# Reading a nanobody interface, swap by swap

The target is an RNA methyltransferase from Bacteroidota, possibly just one domain of it. The binding site combines a patch of strands with neighbouring loops. The binder is a 117-residue nanobody with three binding loops, CDR1 to CDR3, on a supporting framework.

Target sequence: MAYNENTVQRIRGFLQHTGMDFYEKEMFRGICFMVDDKMCCAAHIDKASGANYLLCRIGDEAYAGALEKDYVIPMEFTGKSMKGYVYVIEDGFRSAKDLAYWLQLCVDFNPFAKRSKRK

Starting binder: QVQLVESGGGLVQAGDSLRLSCAASGRGFSELILGWFRQAPGKERERVASIEPIDDSTDYADSVKGRFTISRDNAKRTLYLQMNTLKPEDTAVYYCAAEDLFEKLYWGQGTQVTVSS

The predicted pose of the binder on its target:
Amino acid sequence: MAYNENTVQRIRGFLQHTGMDFYEKEMFRGICFMVDDKMCCAAHIDKASGANYLLCRIGDEAYAGALEKDYVIPMEFTGKSMKGYVYVIEDGFRSAKDLAYWLQLCVDFNPFAKRSKRK
Amino acid sequence: QVQLVESGGGLVQAGDSLRLSCAASGRGFSELILGWFRQAPGKERERVASIEPIDDSTDYADSVKGRFTISRDNAKRTLYLQMNTLKPEDTAVYYCAAEDLFEKLYWGQGTQVTVSS
Repeated sequence: MAYNENTVQRIRGFLQHTGMDFYEKEMFRGICFMVDDKMCCAAHIDKASGANYLLCRIGDEAYAGALEKDYVIPMEFTGKSMKGYVYVIEDGFRSAKDLAYWLQLCVDFNPFAKRSKRK
Repeated sequence: QVQLVESGGGLVQAGDSLRLSCAASGRGFSELILGWFRQAPGKERERVASIEPIDDSTDYADSVKGRFTISRDNAKRTLYLQMNTLKPEDTAVYYCAAEDLFEKLYWGQGTQVTVSS
């Protein structure tokens, strides 16, 4: 599978607790959690390493600070870094407190996120 | 916007091979994650195979691994699924799909594959 089921369950539980309306979408690369029809976060297993990643859409303001952490890597697609998106490796979200930190950043940014940049 | 049109479905016997094609129009074919989902009657849609942009790395559902091969031709803007050693449980509507990491899947209309025993 392209995602860790335990990670999906942990994200689902957090979003249910917030009371937000959300839905899950299976993608080729994992499970995407959609809030207000915008990507909020996702569970992803990196194909090359087998590592369990949390994909977080945190926006431009939080981006540079997040990347200063050792367990955060930029999300890249087609050789380009996607500003405002980061992967957190499992050490960075292993505890409930650490996961909640990242997911709250995603939830806080979501109202300001623009819908799909697809043309 | 990407538009996807599947072809190549049909009725075959168990053990036969079949090749599905998916013609793409619109922008970004070579920059999207491409793949196939399928949906059997009364079941949820399931991921079958995918191919990454750039390095063409592939991934397969366990149920089809070793029997199905995904490939693409960027010059023809066409995605393929070679299905070998078909089984009755492979009977489904097969959907070509393109994943844009900006949170969207684009879907084809589907093509029926029926494998009789």

Nothing here is measured in a lab: the structures and the verdicts on them are all computed. Numbering runs sequentially along each chain, not by an antibody scheme. Every swap is in the binder, and each trial is compared with the parent, the best design so far.

## CDR3 and the loops beside it

Trial 1. What do D59E, E99Y and Y106R do together? Binder Asp59 forms a salt bridge with target Lys47, Glu99 hydrogen-bonds to the backbone of target Phe28 and Arg29, and Tyr106 rests on target Arg118.

Prediction: The variant ranks far worse, with no reliable pose. Tyrosine may be too bulky to replace Glu99, but no swap is isolated.

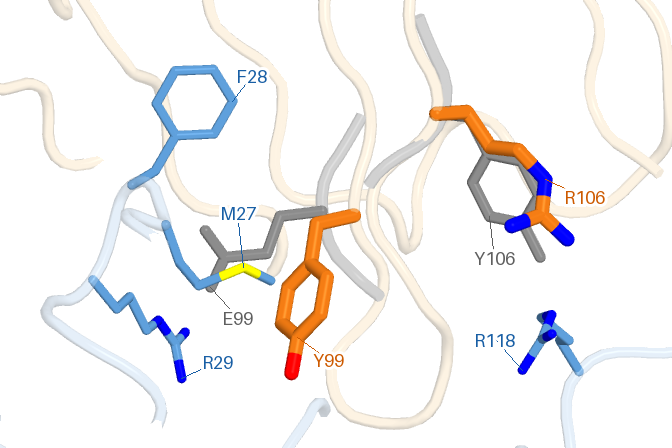
E99Y and Y106R on the parent's pose near target Phe28, Arg29 and Arg118, with old side chains gray, new ones orange and the target blue. In every panel, a dashed line is a polar contact in that particular model; the description keeps to bonds found in a majority of the models.

Trial 2. How do L101P and F102L fare? In CDR3, Leu101 lies against target Met75 and Phe77, while Phe102 has no stable partner.

Prediction: The pair is expected to hurt. Pro101 keeps both contacts and Leu102 reaches target Met82 and Tyr85, so the contacts leave the drop unexplained.

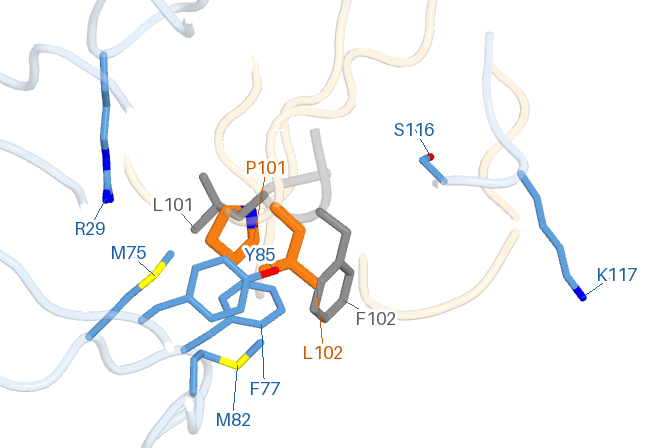
L101P and F102L near target Met75, Phe77, Met82 and Tyr85.

Trial 3. What about I33L, L34N and F102L? In CDR1, Ile33 touches target Phe28, Arg29 and Phe77, and Leu34 grazes Phe28. Phe102 is unengaged.

Prediction: This ranks worse. Leu102 meets target Met27, Arg29 and Leu55, but Leu33 misses Phe77. That loss could matter, as could making position 34 polar.

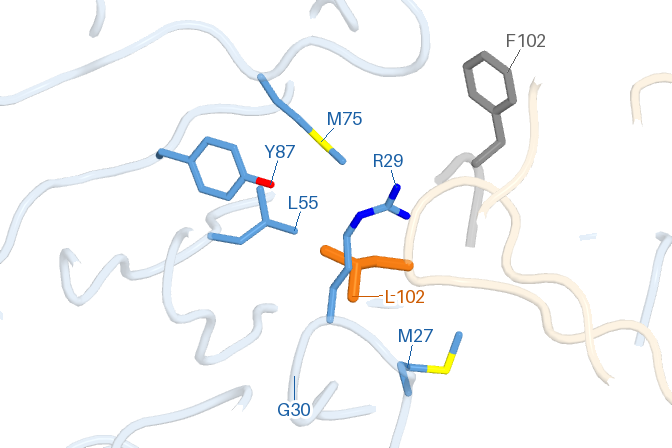
F102L near target Met27, Arg29 and Leu55, with the old binder overlaid on the new pose.

Trial 4. What does E103D change? Binder Glu103 contacts target Met34 and Met39 and makes a backbone hydrogen bond to Lys25.

Prediction: The ranking holds about level. Asp103 keeps those contacts and bonds to target Ser116, while other binder contacts with Phe77 and Arg118 lapse. Either acid seems acceptable.

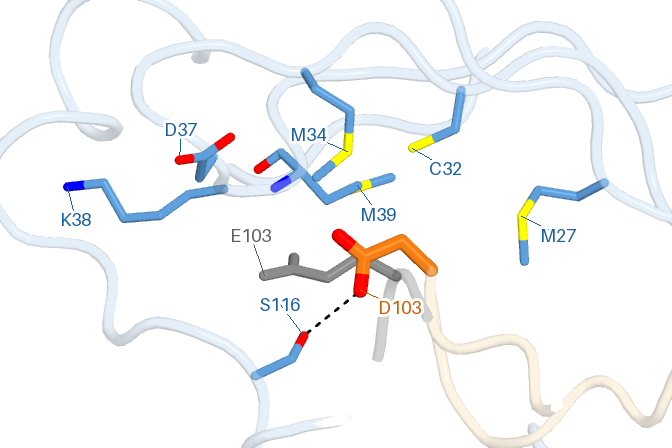
E103D near target Met34, Met39 and Ser116.

Trial 5. How do G35K and F102V fare? Gly35, in CDR1, just brushes target Phe28, and Phe102 lacks a settled contact.

Prediction: They are expected to hurt badly, and no dependable pose emerges. Lysine may crowd Phe28, though valine could share the blame.

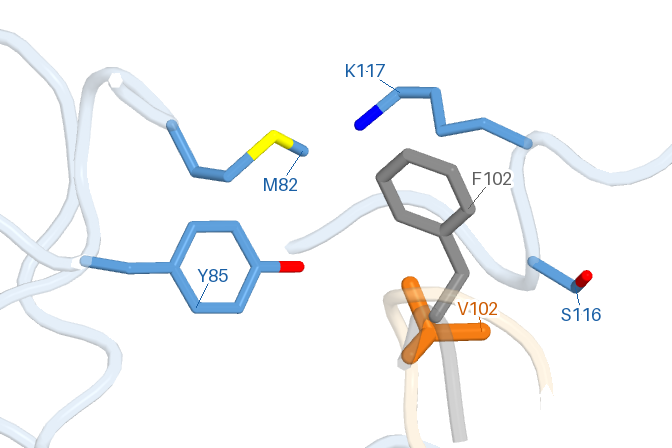
F102V on the parent's pose near target Met82 and Tyr85.

## CDR2 and CDR3

Trial 6. What does P53F do? Pro53, in CDR2, sits against target Phe77.

Prediction: It ranks far worse and yields no trustworthy pose. Proline's compact ring probably shapes the loop and fits where a large aromatic cannot.

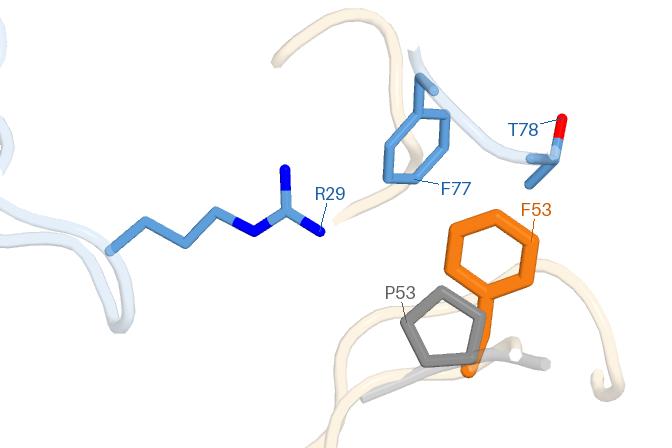
P53F on the parent's pose near target Phe77 and Thr78.

Trial 7. What about S50N with F102I? Ser50, in CDR2, touches target Phe28, while Phe102 has no regular partner.

Prediction: The pair is predicted to boost binding, and becomes the parent. Asn50 stays on Phe28, and Ile102 settles against target Met39, Leu55 and Tyr85. That hydrophobic packing may help, but the swaps cannot be credited separately.

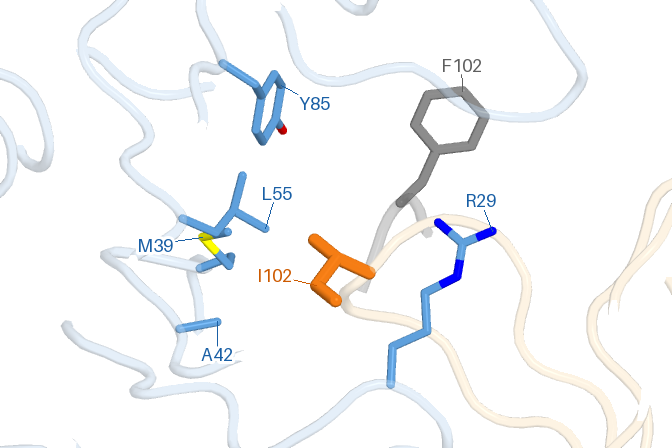
F102I near target Met39, Leu55 and Tyr85, with the old binder overlaid on the new pose.

Trial 8. How does D59W fare? Asp59, in CDR2, pairs its negative charge with target Lys47.

Prediction: The swap is predicted to diminish binding. Trp59 only skims target Met1, apparently a poor exchange for a salt bridge.

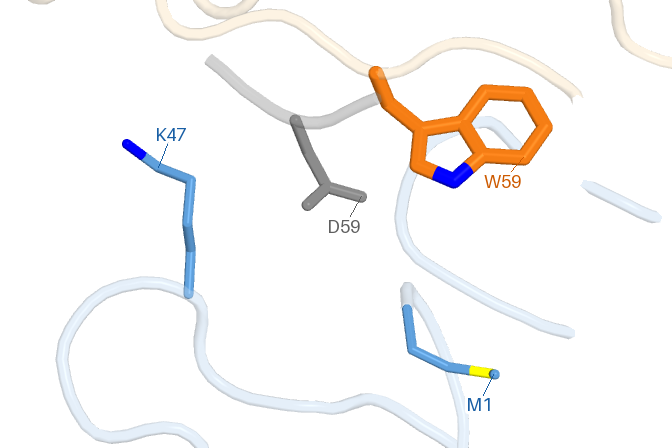
D59W near target Met1 and Lys47.

Trial 9. What do D100E, L101P and I102F do together? Binder Asp100 grazes target Phe77, Leu101 touches Phe77 and Met82, and Ile102 touches Met39, Leu55 and Tyr85.

Prediction: The trio ranks better and is carried forward. Glu100 brushes target Met27, and Pro101 meets Arg29 and Phe77. The restored Phe102 now nestles among target Arg29, Gly30, Cys32, Met39, Ala42, His44 and Leu55. Proline may stiffen the loop so the ring can seat there. Since L101P also appears in trial 2, its value may depend on its neighbours.

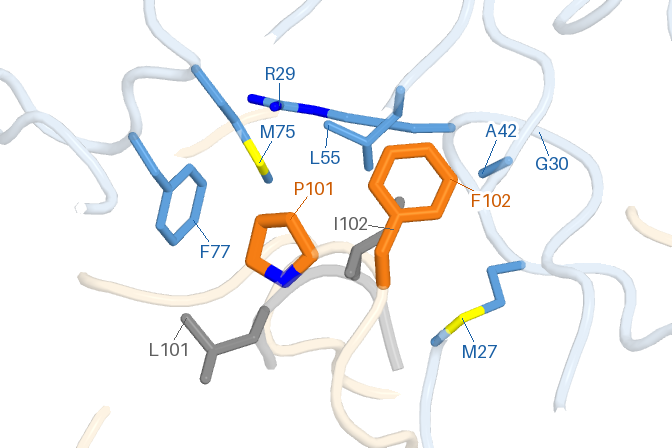
L101P and I102F near target Arg29, Ala42, Leu55 and Phe77.

Trial 10. What does K104T change? Lys104, in CDR3, lies along target Arg118 and hydrogen-bonds to its backbone.

Prediction: It is expected to help, and the variant becomes the parent. Thr104 hardly touches the target, but the binder's framework Arg47 gains a salt bridge with target Glu26. Removing a positive charge beside Arg118 may ease repulsion and let the binder settle.

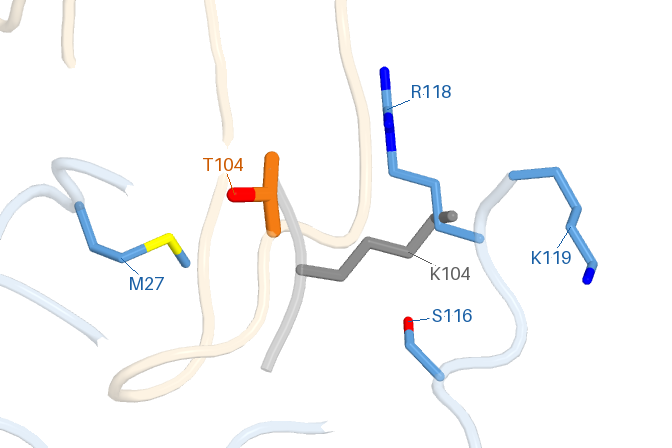
K104T near target Met27 and Arg118.

## Around target Phe28, Phe77 and Lys47

Trial 11. What about I54G? Ile54, in CDR2, leans on target Thr78.

Prediction: Little changes in rank, and the parent stays. Gly54 gives up the contact, which suggests it contributes little.

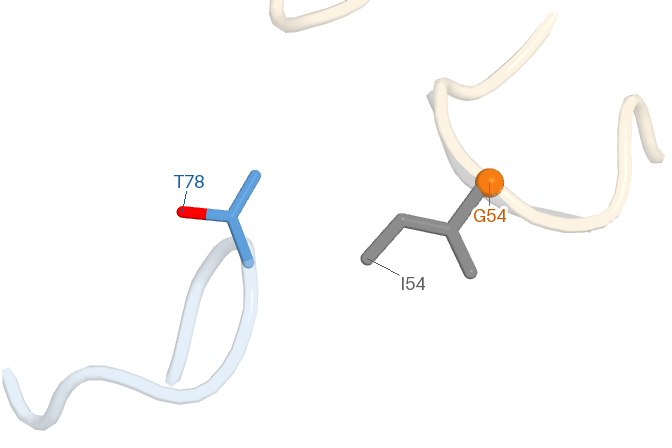
I54G near target Thr78.

Trial 12. How does I33A fare? Binder Ile33 spans target Phe28, Arg29 and Phe77.

Prediction: It is predicted to diminish binding sharply. Ala33 scarcely reaches Phe28 and Arg29, and binder Arg47 loses target Glu26. Isoleucine probably fills a hydrophobic gap that a methyl group leaves open.

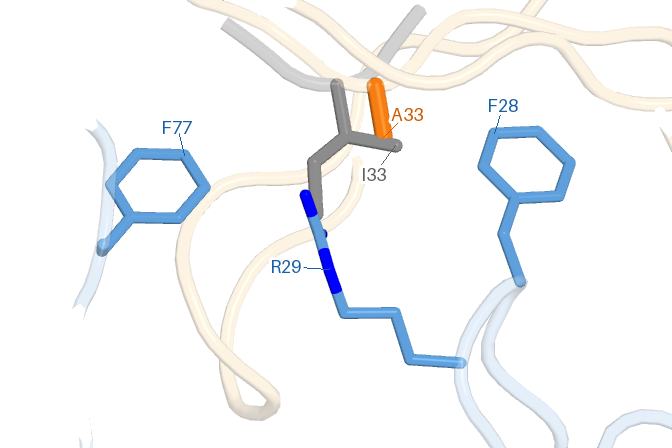
I33A near target Phe28, Arg29 and Phe77.

Trial 13. What does D59I do? Binder Asp59 holds its salt bridge to target Lys47.

Prediction: It ranks far worse. Ile59 touches Lys47 but cannot pair with its charge, and the bridge to target Glu26 also goes. As with tryptophan, nonpolar bulk seems no substitute for the acid.

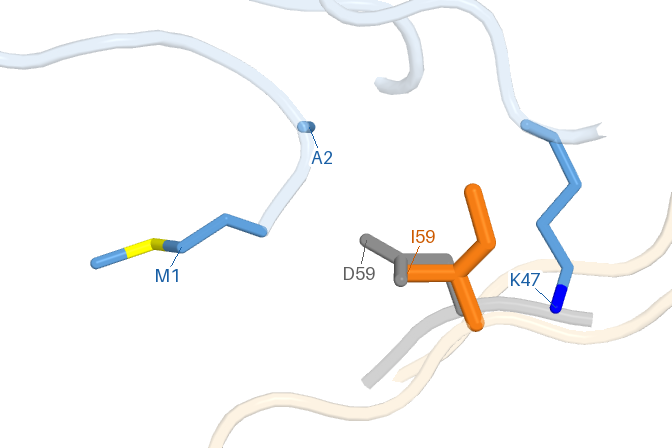
D59I near target Lys47.

Trial 14. What about D59Q with F102H? Binder Asp59 pairs with target Lys47, and Phe102 occupies the pocket around target Ala42, His44 and Leu55.

Prediction: The pair is expected to hurt considerably. Gln59 touches Lys47 without a salt bridge, while His102 stays in the pocket and bonds to target Tyr87. The missing charge, the more polar ring or both could be responsible.

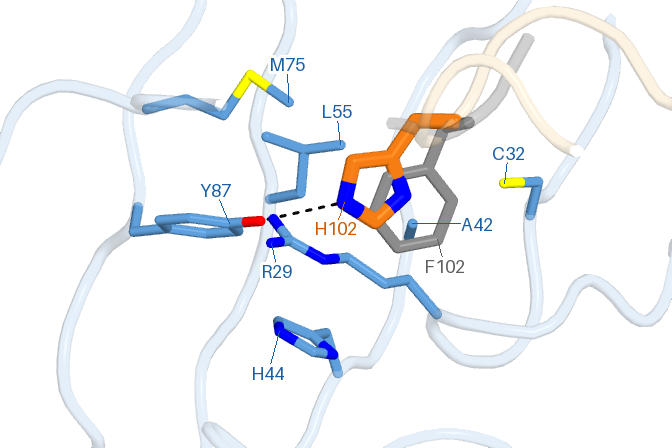
F102H near target His44, Leu55 and Tyr87.

Trial 15. How do E31Q, L32G and I33V fare? Binder Glu31 grazes target Phe77 and Thr78, Leu32 grazes Phe77, and Ile33 contacts Phe28, Arg29 and Phe77.

Prediction: This ranks far worse. Positions 31 and 32 remain marginal, Val33 misses Phe77, and binder Arg47 lets go of target Glu26. Valine's shorter reach may contribute, and glycine may loosen CDR1.

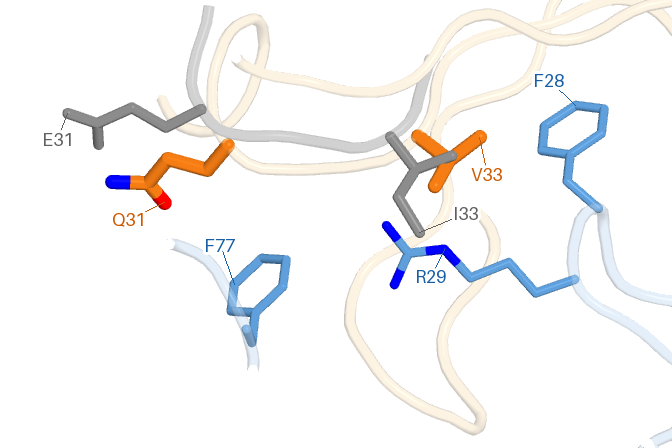
E31Q and I33V near target Phe28, Arg29 and Phe77.

Trial 16. What do D59F and E99M do together? Binder Asp59 pairs with target Lys47, while Glu99 touches target Met27 and bonds to the Phe28 backbone.

Prediction: The variant ranks far worse, with no credible pose. Neither replacement suits the polar interaction it inherits, and either loss might be enough.

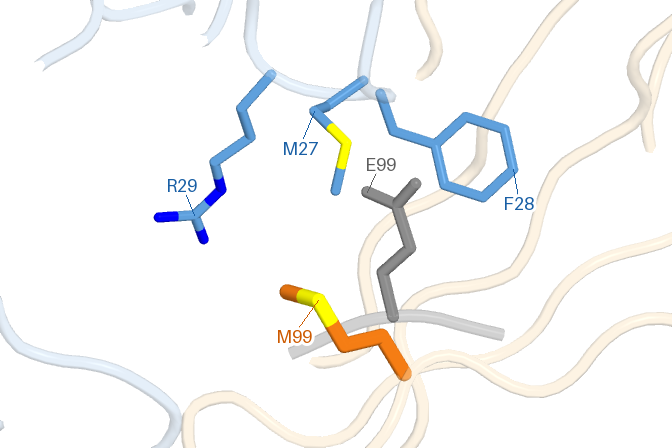
E99M on the parent's pose near target Met27, Phe28 and Arg29.

Trial 17. What about G35F with F102W? Binder Gly35 lies just beside target Phe28, and Phe102 fills the pocket by target Leu55.

Prediction: They are expected to hurt greatly, leaving the pose unresolved. Both add bulk, so crowding is plausible at either site.

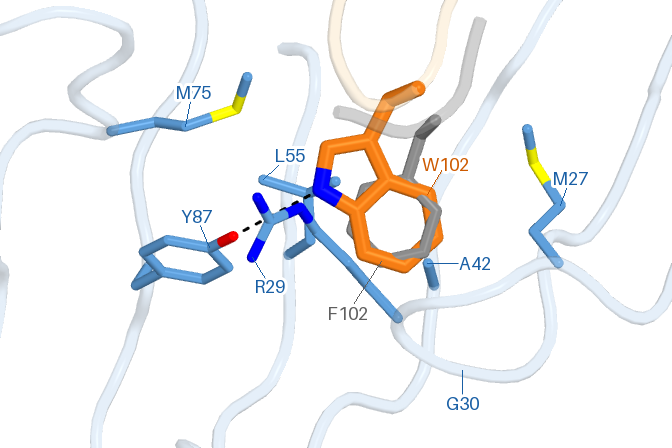
F102W near target Met27, Arg29, Ala42 and Leu55.

Trial 18. What does E52D change? Glu52, in CDR2, forms a salt bridge with target Arg29.

Prediction: The swap is predicted to diminish binding. Asp52 keeps the bridge, but binder Pro53 loses target Thr78. The shorter acid may tug the loop out of position.

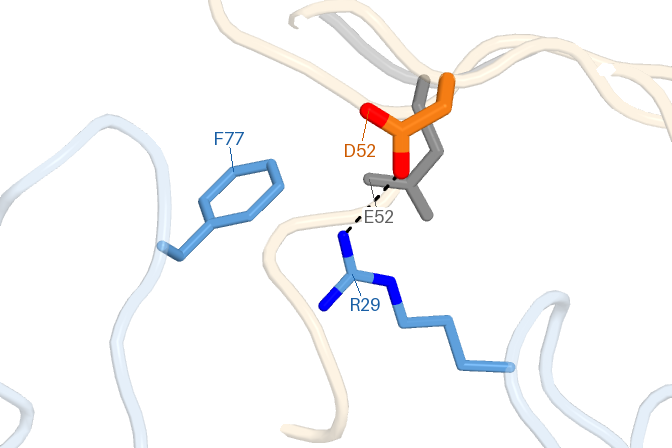
E52D near target Arg29 and Phe77.

## What this target wants

The best design comes from trial 10 and carries S50N, D100E, L101P and K104T. It ranks far better than the start, with a confidently modelled interface.

Final binder: QVQLVESGGGLVQAGDSLRLSCAASGRGFSELILGWFRQAPGKERERVANIEPIDDSTDYADSVKGRFTISRDNAKRTLYLQMNTLKPEDTAVYYCAAEEPFETLYWGQGTQVTVSS

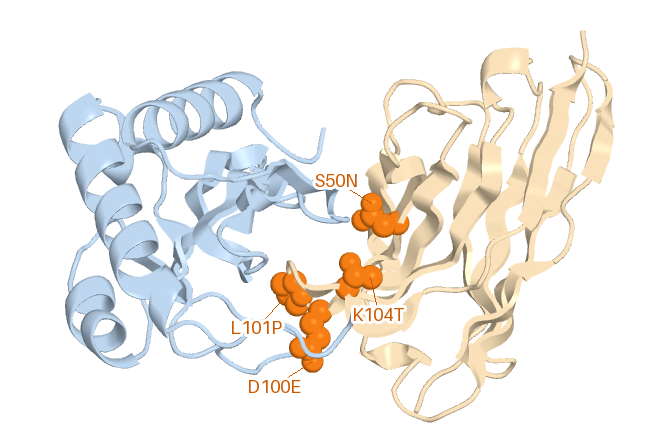
The final complex, with the target pale blue, the binder pale orange and side chains that differ from the start as orange spheres.

The predictions favor a snug enclosure for target Phe28, built from binder Ile33, Phe37, Arg47, Asn50, Ala97 and Glu99. Isoleucine looks best at 33, where it also reaches target Phe77. Binder Pro53 and Pro101 lie against that same ring, and Phe102 fills the pocket by target Ala42, His44 and Leu55.

Around this core, they favor matched charges: binder Asp59 with target Lys47, the longer acid Glu52 with target Arg29, and binder Arg47 with target Glu26. Near target Arg118, a small neutral threonine at 104 is preferred to lysine. Position 54 tolerates glycine, and 103 takes either acid in the setting tested.

They disfavor shrinking Ile33, putting a large aromatic at 53 and making 59 hydrophobic. Enlarging Gly35 or replacing Glu99 also looks risky, although those swaps are tried only alongside others.